# Side-chain choices for a nanobody against a Nocardioides DUF541 protein

The target was a DUF541 domain-containing protein from Nocardioides, or possibly one domain of it. Its site combined a largely hydrophobic patch, where a helix lies beside strands, with polar and charged residues in nearby strands and loops.

Target sequence: MRTITVVGHGSTRVVPDTAALRVGAAHQGTSLAEALAGASSAGEAVVAVARRHVDAANVSSRDLSVWPAHDHGGRPAGFQARHGYTILCPDLALAGKIVTELATEVGDRLQVDGVTLEVADTAAAEVGAREAAYADALARASHLAALAGVRLGEVRAVVEGGAAGPMTGGPEALARRDVSFEPGQSTLSQTLTVTWSVT

Starting nanobody (VHH, 120 residues): EVQLVESGGGVVQPGGSLRLSCAASGFWFFLFAMSWVRQAPGKGPEWVSSITLGGKTTYYADSVKGRFTISRDNSKNTLYLQMNSLRPEDTALYYCAKENQFQIGRYDKSSQGTLVTVSS

The two are predicted to dock like this:
């Protein structure tokens, strides 16, 4: 069977409206039990700070890890425990305040893995990017059919590629007192691999 | 980009004092523990001192305890090392480092270093 296969590309512009704060609550203890208790206590402080600013649904536990600890000289020093959290902050201006309050109130037991700027609801943008990708695929296939002297027939296959997400990574902090975020503009992208029969 | 720039090295007689500074930029300094590390000629890196993100807890190698004091000023993004009662064996290249969150003794970034020479 004779076919034409192309990859169509489509994209939609999006503006991040949510900060995902990825943090940890950590504690080093002389025993496993002490390390776990300290991490739990630090985690309660993380949740308390977060809950003053965002709904409970926007605060989630991710992982709990425990491992043997060593001091700076490489000697055994008990255990380290870490409880990871994600805090979804739908107000980018508030995200910097949350990070600053975490540093003050959780203190030395706080770890910050990073901050990513995200789009909370991508459904409409995904539809738009998919539509654009299909239109691009059709245009490419139609052009190839014309060059080959054939007619484009029925669609035989459509394989959806992965969508490229909005901007990732944390903003650089230049201010001494406050952390702030500038959302900029991001692109949500789609690819479709489409195969047509030809006559 | 993360930058660490140290200063304050020099030549000093035994028993003398020096104060090292490390200016940080390109990251949220107040969220990270910091360290001083030294490397004597012909030797590997030796951890000297560490300080927690809020400055509340400090740690020292046995060889410098009681003589060196680490501090930080989070409003100025600056790390300090006050070195007193210096000895010839303190002669080394001293650099500051941003600590890795998961593994003590690992550093995400280090400065180039400033030479401290203690000679009689």

Numbering runs sequentially along each chain, without an antibody scheme. All structures and binding effects were computed, and none was tested at the bench. Each variant was compared with the parent sequence, meaning the best design up to that point.

## 1. Phe27→Leu

Binder Phe27, in CDR1, only grazed target Glu172 and Ala173. Putting leucine there left the predicted grip about the same, and the parent sequence was kept. Leu27 merely brushed target Ala175, so this position appeared peripheral.

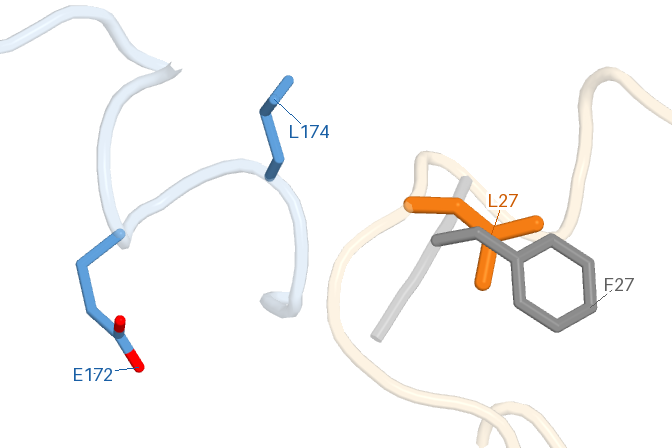
Phe27→Leu near target Glu172 and Leu174, with the old side chain gray, the new one orange and target residues blue. The close-ups each come from a single predicted structure, whose polar contacts are dashed; the description keeps to bonds found in a majority of the models.

## 2. Thr52→Lys

Binder Thr52, in CDR2, rested against target Asp108 and hydrogen-bonded to it. What lysine did to predicted binding was negligible, and it was not adopted. Lys52 kept the contact without the bond, while binder Thr57 gained hydrogen bonds to Asp108, which may have compensated.

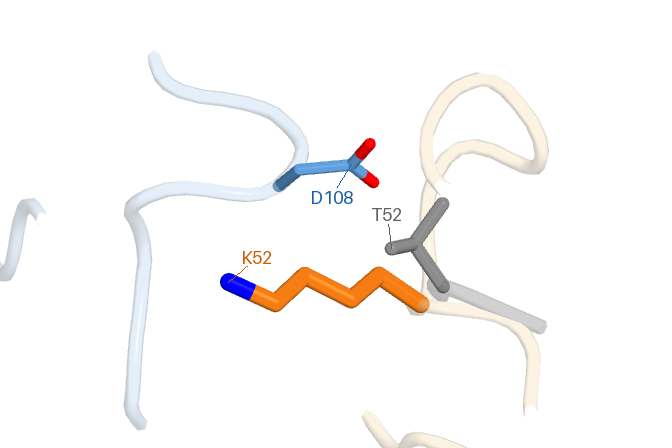
Thr52→Lys beside target Asp108.

## 3. Trp28→Asp and Leu31→Tyr

In CDR1, binder Trp28 lay against target Val115, Pro171, Ala173, Val179 and Phe181, and binder Leu31 against target Val99, Ala103 and Val112. The pair was predicted to make the nanobody bind far worse and was dropped. No reliable pose emerged. A charge and a bulky phenol plausibly suited this greasy surface poorly, though their effects could not be separated.

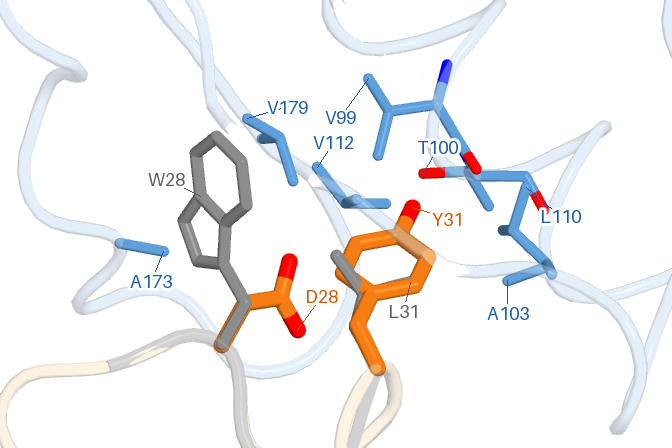
Trp28→Asp and Leu31→Tyr overlaid on the parent's pose, with target Val99, Thr100, Ala103, Leu110, Val112, Ala173 and Val179.

## 4. Leu31→Glu

Binder Leu31, facing that same hydrophobic patch, was next changed alone. The computed verdict on glutamate was greatly reduced binding, so leucine stayed. The nanobody could not be placed with confidence, probably because burying a carboxylate among aliphatic groups costs hydration with little in return.

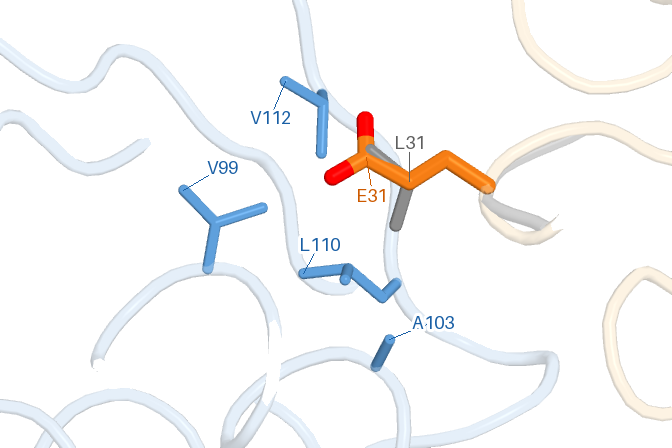
Leu31→Glu overlaid on the parent's pose, with target Val99, Ala103, Leu110 and Val112.

## 5. Thr52→Val

This mutation replaced the hydroxyl of binder Thr52, a hydrogen-bond partner of target Asp108, with a methyl. Per the model, it severely impaired recognition, and it was discarded. There was no dependable pose to inspect. Since valine nearly matches threonine in shape, lost polarity beside the aspartate was the likely cause.

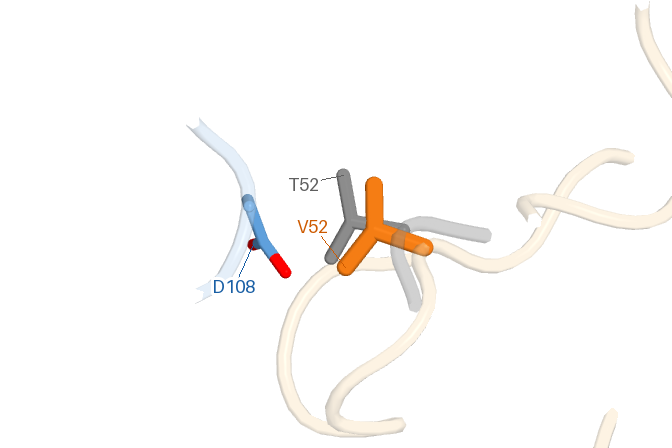
Thr52→Val beside target Asp108.

## 6. Gly26→Asn

Binder Gly26, at the start of CDR1, scarcely reached target Glu172. With asparagine, predicted affinity stayed about where it was, and glycine was retained. Asn26 found no lasting partner, consistent with a position outside the main interface.

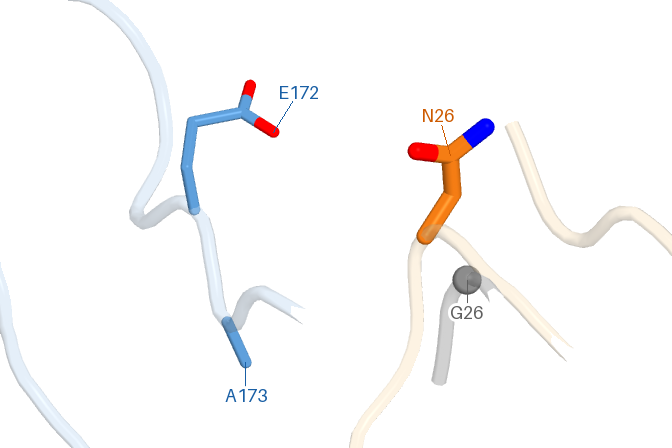
Gly26→Asn near target Glu172 and Ala173.

## 7. Phe30→Met and Gly54→Pro

Binder Phe30 in CDR1 contacted target Ala103 and Val179, while binder Gly54 in CDR2 made a backbone hydrogen bond to target Asp108. Grafting both mutations onto the parent sequence greatly loosened its predicted grip, and neither was kept. No trustworthy pose resulted. Proline lacks a backbone NH to donate, and methionine gives up a flat ring, so either could have been responsible.

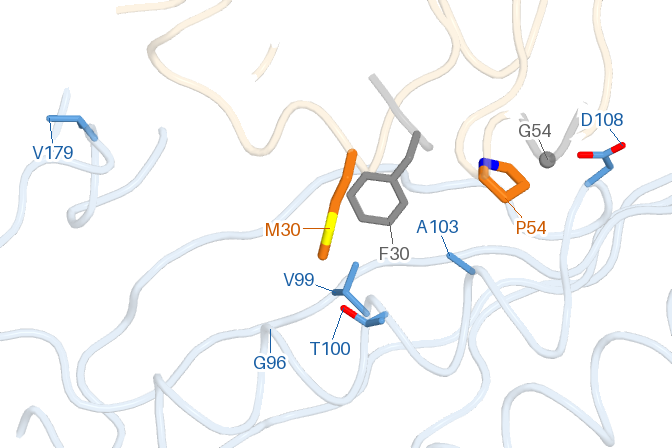
Phe30→Met and Gly54→Pro with target Gly96, Val99, Thr100, Ala103, Asp108 and Val179.

## 8. Leu31→Val

Here binder Leu31, against target Val99, Ala103 and Val112, was shortened by one carbon. The effect was stronger predicted binding, and this variant became the parent sequence.

Val31 still touched both target valines. Binder Trp28 gained target Gly96 and Val112 while leaving Ala173, Val179 and Phe181, and binder Phe30 gained target Val99. The smaller residue seemingly let its aromatic neighbors settle onto the helix and strand.

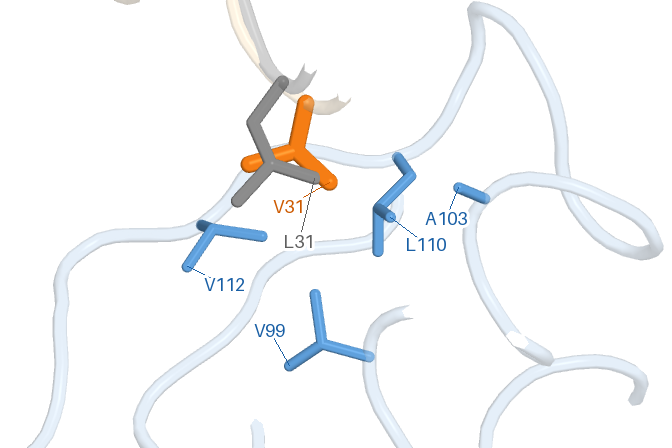
Leu31→Val among target Val99, Ala103, Leu110 and Val112.

## 9. Thr52→Arg

Binder Thr52 was still hydrogen-bonded to target Asp108. Arginine made the nanobody bind worse in the model and was rejected. Arg52 bonded to the aspartate's backbone, and binder Thr57 also bonded to that residue, but binder Leu53 lost its packing against target Gly107 and Asp108. Accommodating the large guanidinium group may have displaced this neighbor.

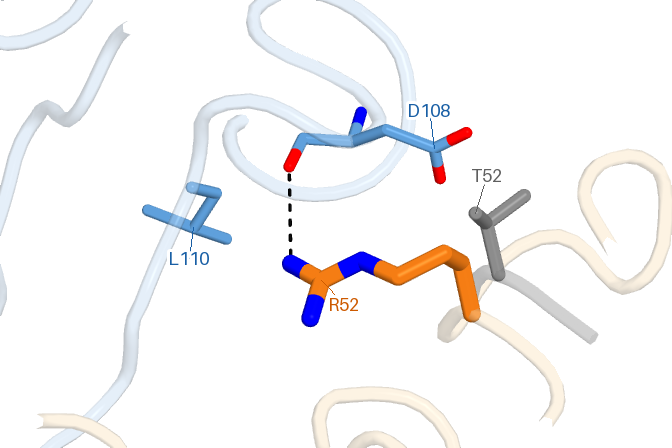
Thr52→Arg with target Asp108 and Leu110.

## 10. Phe102→Arg and Ile104→Thr

In CDR3, binder Phe102 leaned on target Arg82, and binder Ile104 on target His72. The verdict on the pair was improved predicted binding, and both were carried forward.

Arg102 contacted target Trp67 and Arg82, despite the latter's like charge. Thr104 hydrogen-bonded to the backbone of target His70 and touched Asp71 and His72. Polar side chains may have suited this region better, but neither mutation could be credited alone.

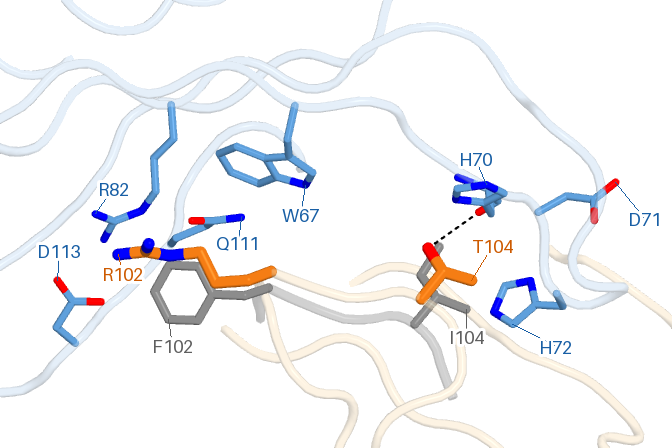
Phe102→Arg and Ile104→Thr with target Trp67, His70, Asp71, His72, Arg82, Gln111 and Asp113.

## 11. Phe32→Tyr

Binder Phe32, in CDR1, made only glancing contact with target Val112. Per the model, tyrosine left recognition essentially intact, and the parent sequence stood. Tyr32 packed against Val112 and hydrogen-bonded to its backbone, so the contacts did not explain the lack of benefit.

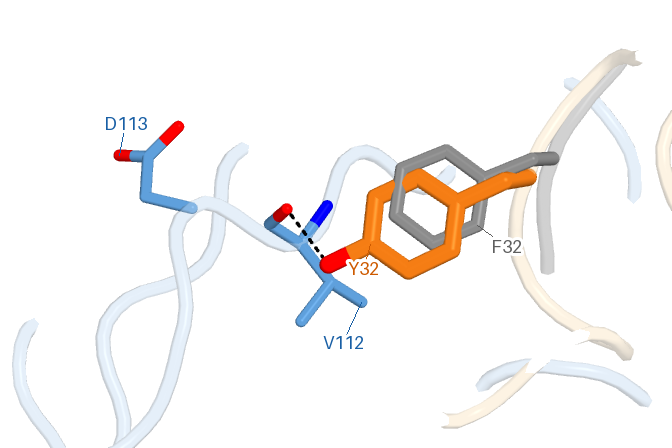
Phe32→Tyr beside target Val112 and Asp113.

## 12. Thr104→Tyr

Binder Thr104 bonded to the backbone of target His70 and lay against Asp71 and His72. With tyrosine, predicted affinity fell, so threonine remained. Tyr104 preserved the packing but lost the bond, presumably because its hydroxyl sat too far out.

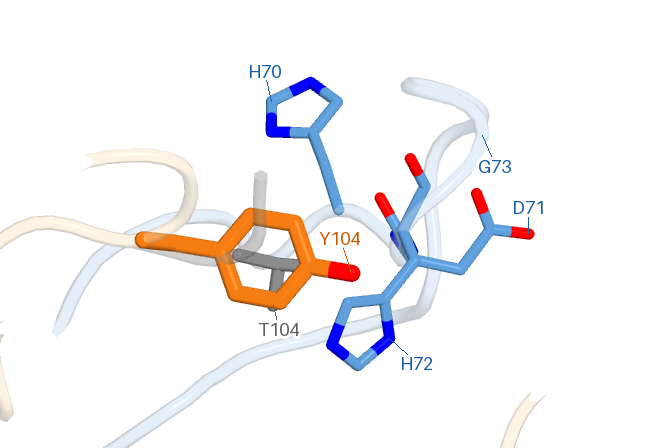
Thr104→Tyr along target His70, Asp71, His72 and Gly73.

## 13. Thr52→Ser

This mutation removed the methyl from binder Thr52, beside target Asp108, and spared the hydroxyl. Introducing it left the modelled grip about unchanged, and threonine was kept. Ser52 maintained both bond and packing. Taken with the valine result, this suggested that the hydroxyl mattered more than the methyl.

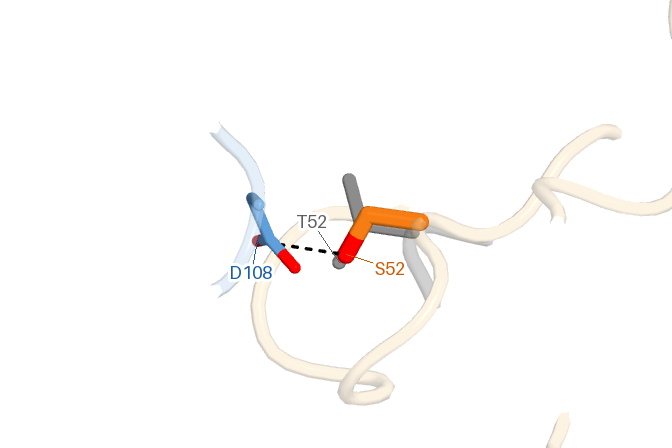
Thr52→Ser beside target Asp108.

## 14. Leu53→Tyr

Binder Leu53, in CDR2, sat against target Gly107 and Asp108. What tyrosine did to predicted binding was weaken it sharply, and it was dropped. Yet Tyr53 touched both residues, bonded to their backbones and reached target Ala103. These contacts did not account for the loss, although the larger ring may have strained the fit.

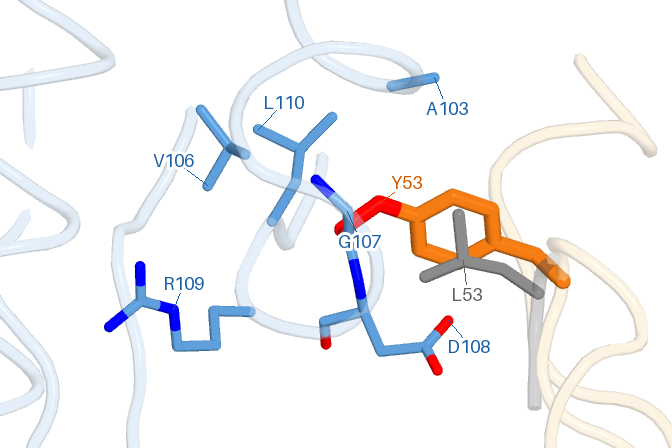
Leu53→Tyr with target Ala103 and Val106 through Leu110.

## 15. Trp28→Ile and Gln101→Lys

Binder Trp28 now contacted target Val99, Val112, Leu174 and Ala175. Binder Gln101, in CDR3, hydrogen-bonded through its backbone to target Gln111 and also bonded to the backbone of target Val112. Together the mutations made the nanobody bind far worse in the prediction, and neither was retained.

Ile28 touched only target Val99 and Phe181. Lys101 reached target Asp113 and kept the Gln111 bond, but lost the bond to Val112. Reduced hydrophobic coverage, the missing bond or both could have been to blame.

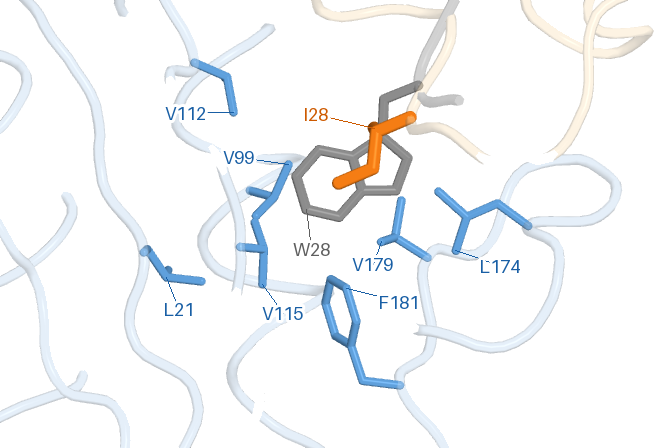
Trp28→Ile with target Leu21, Val99, Val112, Val115, Leu174, Val179 and Phe181.

## 16. Gly54→Thr

Binder Gly54 held target Asp108 through its backbone alone. The model's verdict on threonine was improved binding, making this the new parent sequence.

Thr54 kept the backbone bond, added a side-chain bond to Asp108, and nestled against it and target Gly107. Binder Leu53 also gained a backbone bond to the aspartate and contact with target Leu110. Surrounding the carboxylate with donors probably secured the loop.

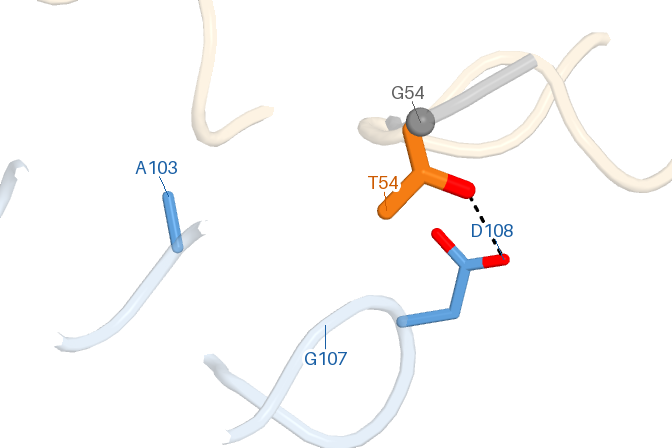
Gly54→Thr with target Ala103, Gly107 and Asp108.

## 17. Thr54→Ser

Binder Thr54 both bonded to target Asp108 and packed against its loop. According to the model, serine left recognition much as it was, and threonine stayed. Ser54 lost the packing but retained the hydrogen bonds, suggesting that those were the main contribution.

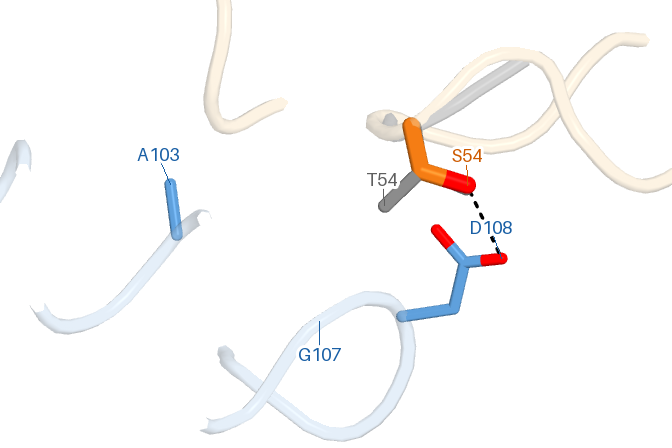
Thr54→Ser with target Ala103, Gly107 and Asp108.

## 18. Glu99→Thr

Binder Glu99, at the base of CDR3, only skimmed target His72. With threonine, computed affinity fell, and glutamate was kept.

Thr99 made no steady contact, and the pose shifted. Binder Trp28 left target Val112, binder Ser50 lost its hydrogen bond to target His72, and binder Gln101 lost its backbone bond to target Gln111. The glutamate may have helped indirectly by supporting the loop's shape.

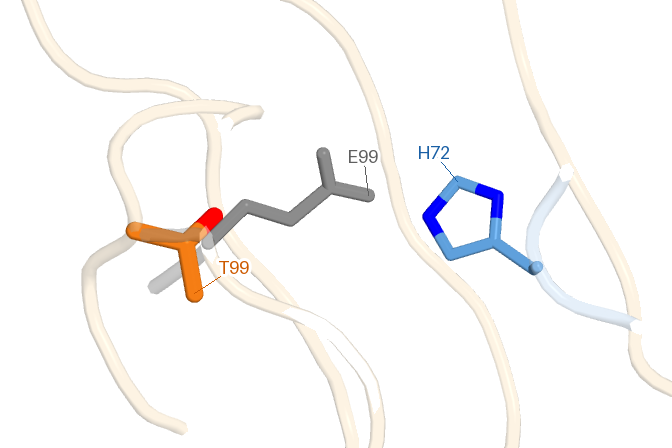
Glu99→Thr near target His72.

## What the predictions favored

The best design was variant 16, carrying Leu31→Val, Gly54→Thr, Phe102→Arg and Ile104→Thr. It was predicted to bind far better than the start, with a confidently modelled interface.

Final sequence: EVQLVESGGGVVQPGGSLRLSCAASGFWFFVFAMSWVRQAPGKGPEWVSSITLTGKTTYYADSVKGRFTISRDNSKNTLYLQMNSLRPEDTALYYCAKENQRQTGRYDKSSQGTLVTVSS

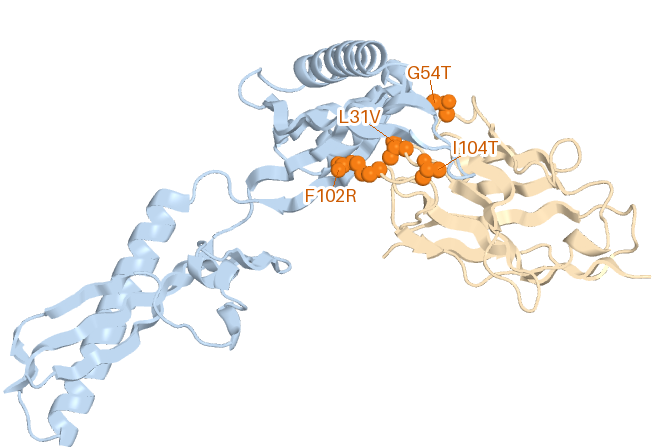
The final complex, with the target pale blue, the binder pale orange and side chains that differ from the start as orange spheres.

On the hydrophobic patch around target Val99, Ala103 and Val112, the predictions favored binder Trp28 and Phe30 beside a small aliphatic Val31. Around target Asp108, they favored threonine or serine at binder positions 52 and 54, flanking Leu53.

In CDR3, the preferred design used Gln101 to hydrogen-bond to the target strand at Gln111 and Val112, and a short hydroxyl-bearing Thr104 to reach the backbone of target His70. Binder Arg102 formed a salt bridge with target Asp113 in the final model, though it remained close to target Arg82. Binder Trp47 and Ser50 held target His72.

The predictions argued against glutamate at binder position 31, valine or arginine at 52, tyrosine at 53 or 104, and threonine in place of Glu99. Replacements of binder Trp28, Phe30 and Gln101, and proline at 54, were tested only in pairs, so the case against each was less certain. Overall, they favored a snug hydrophobic fit bordered by compact hydrogen-bond donors.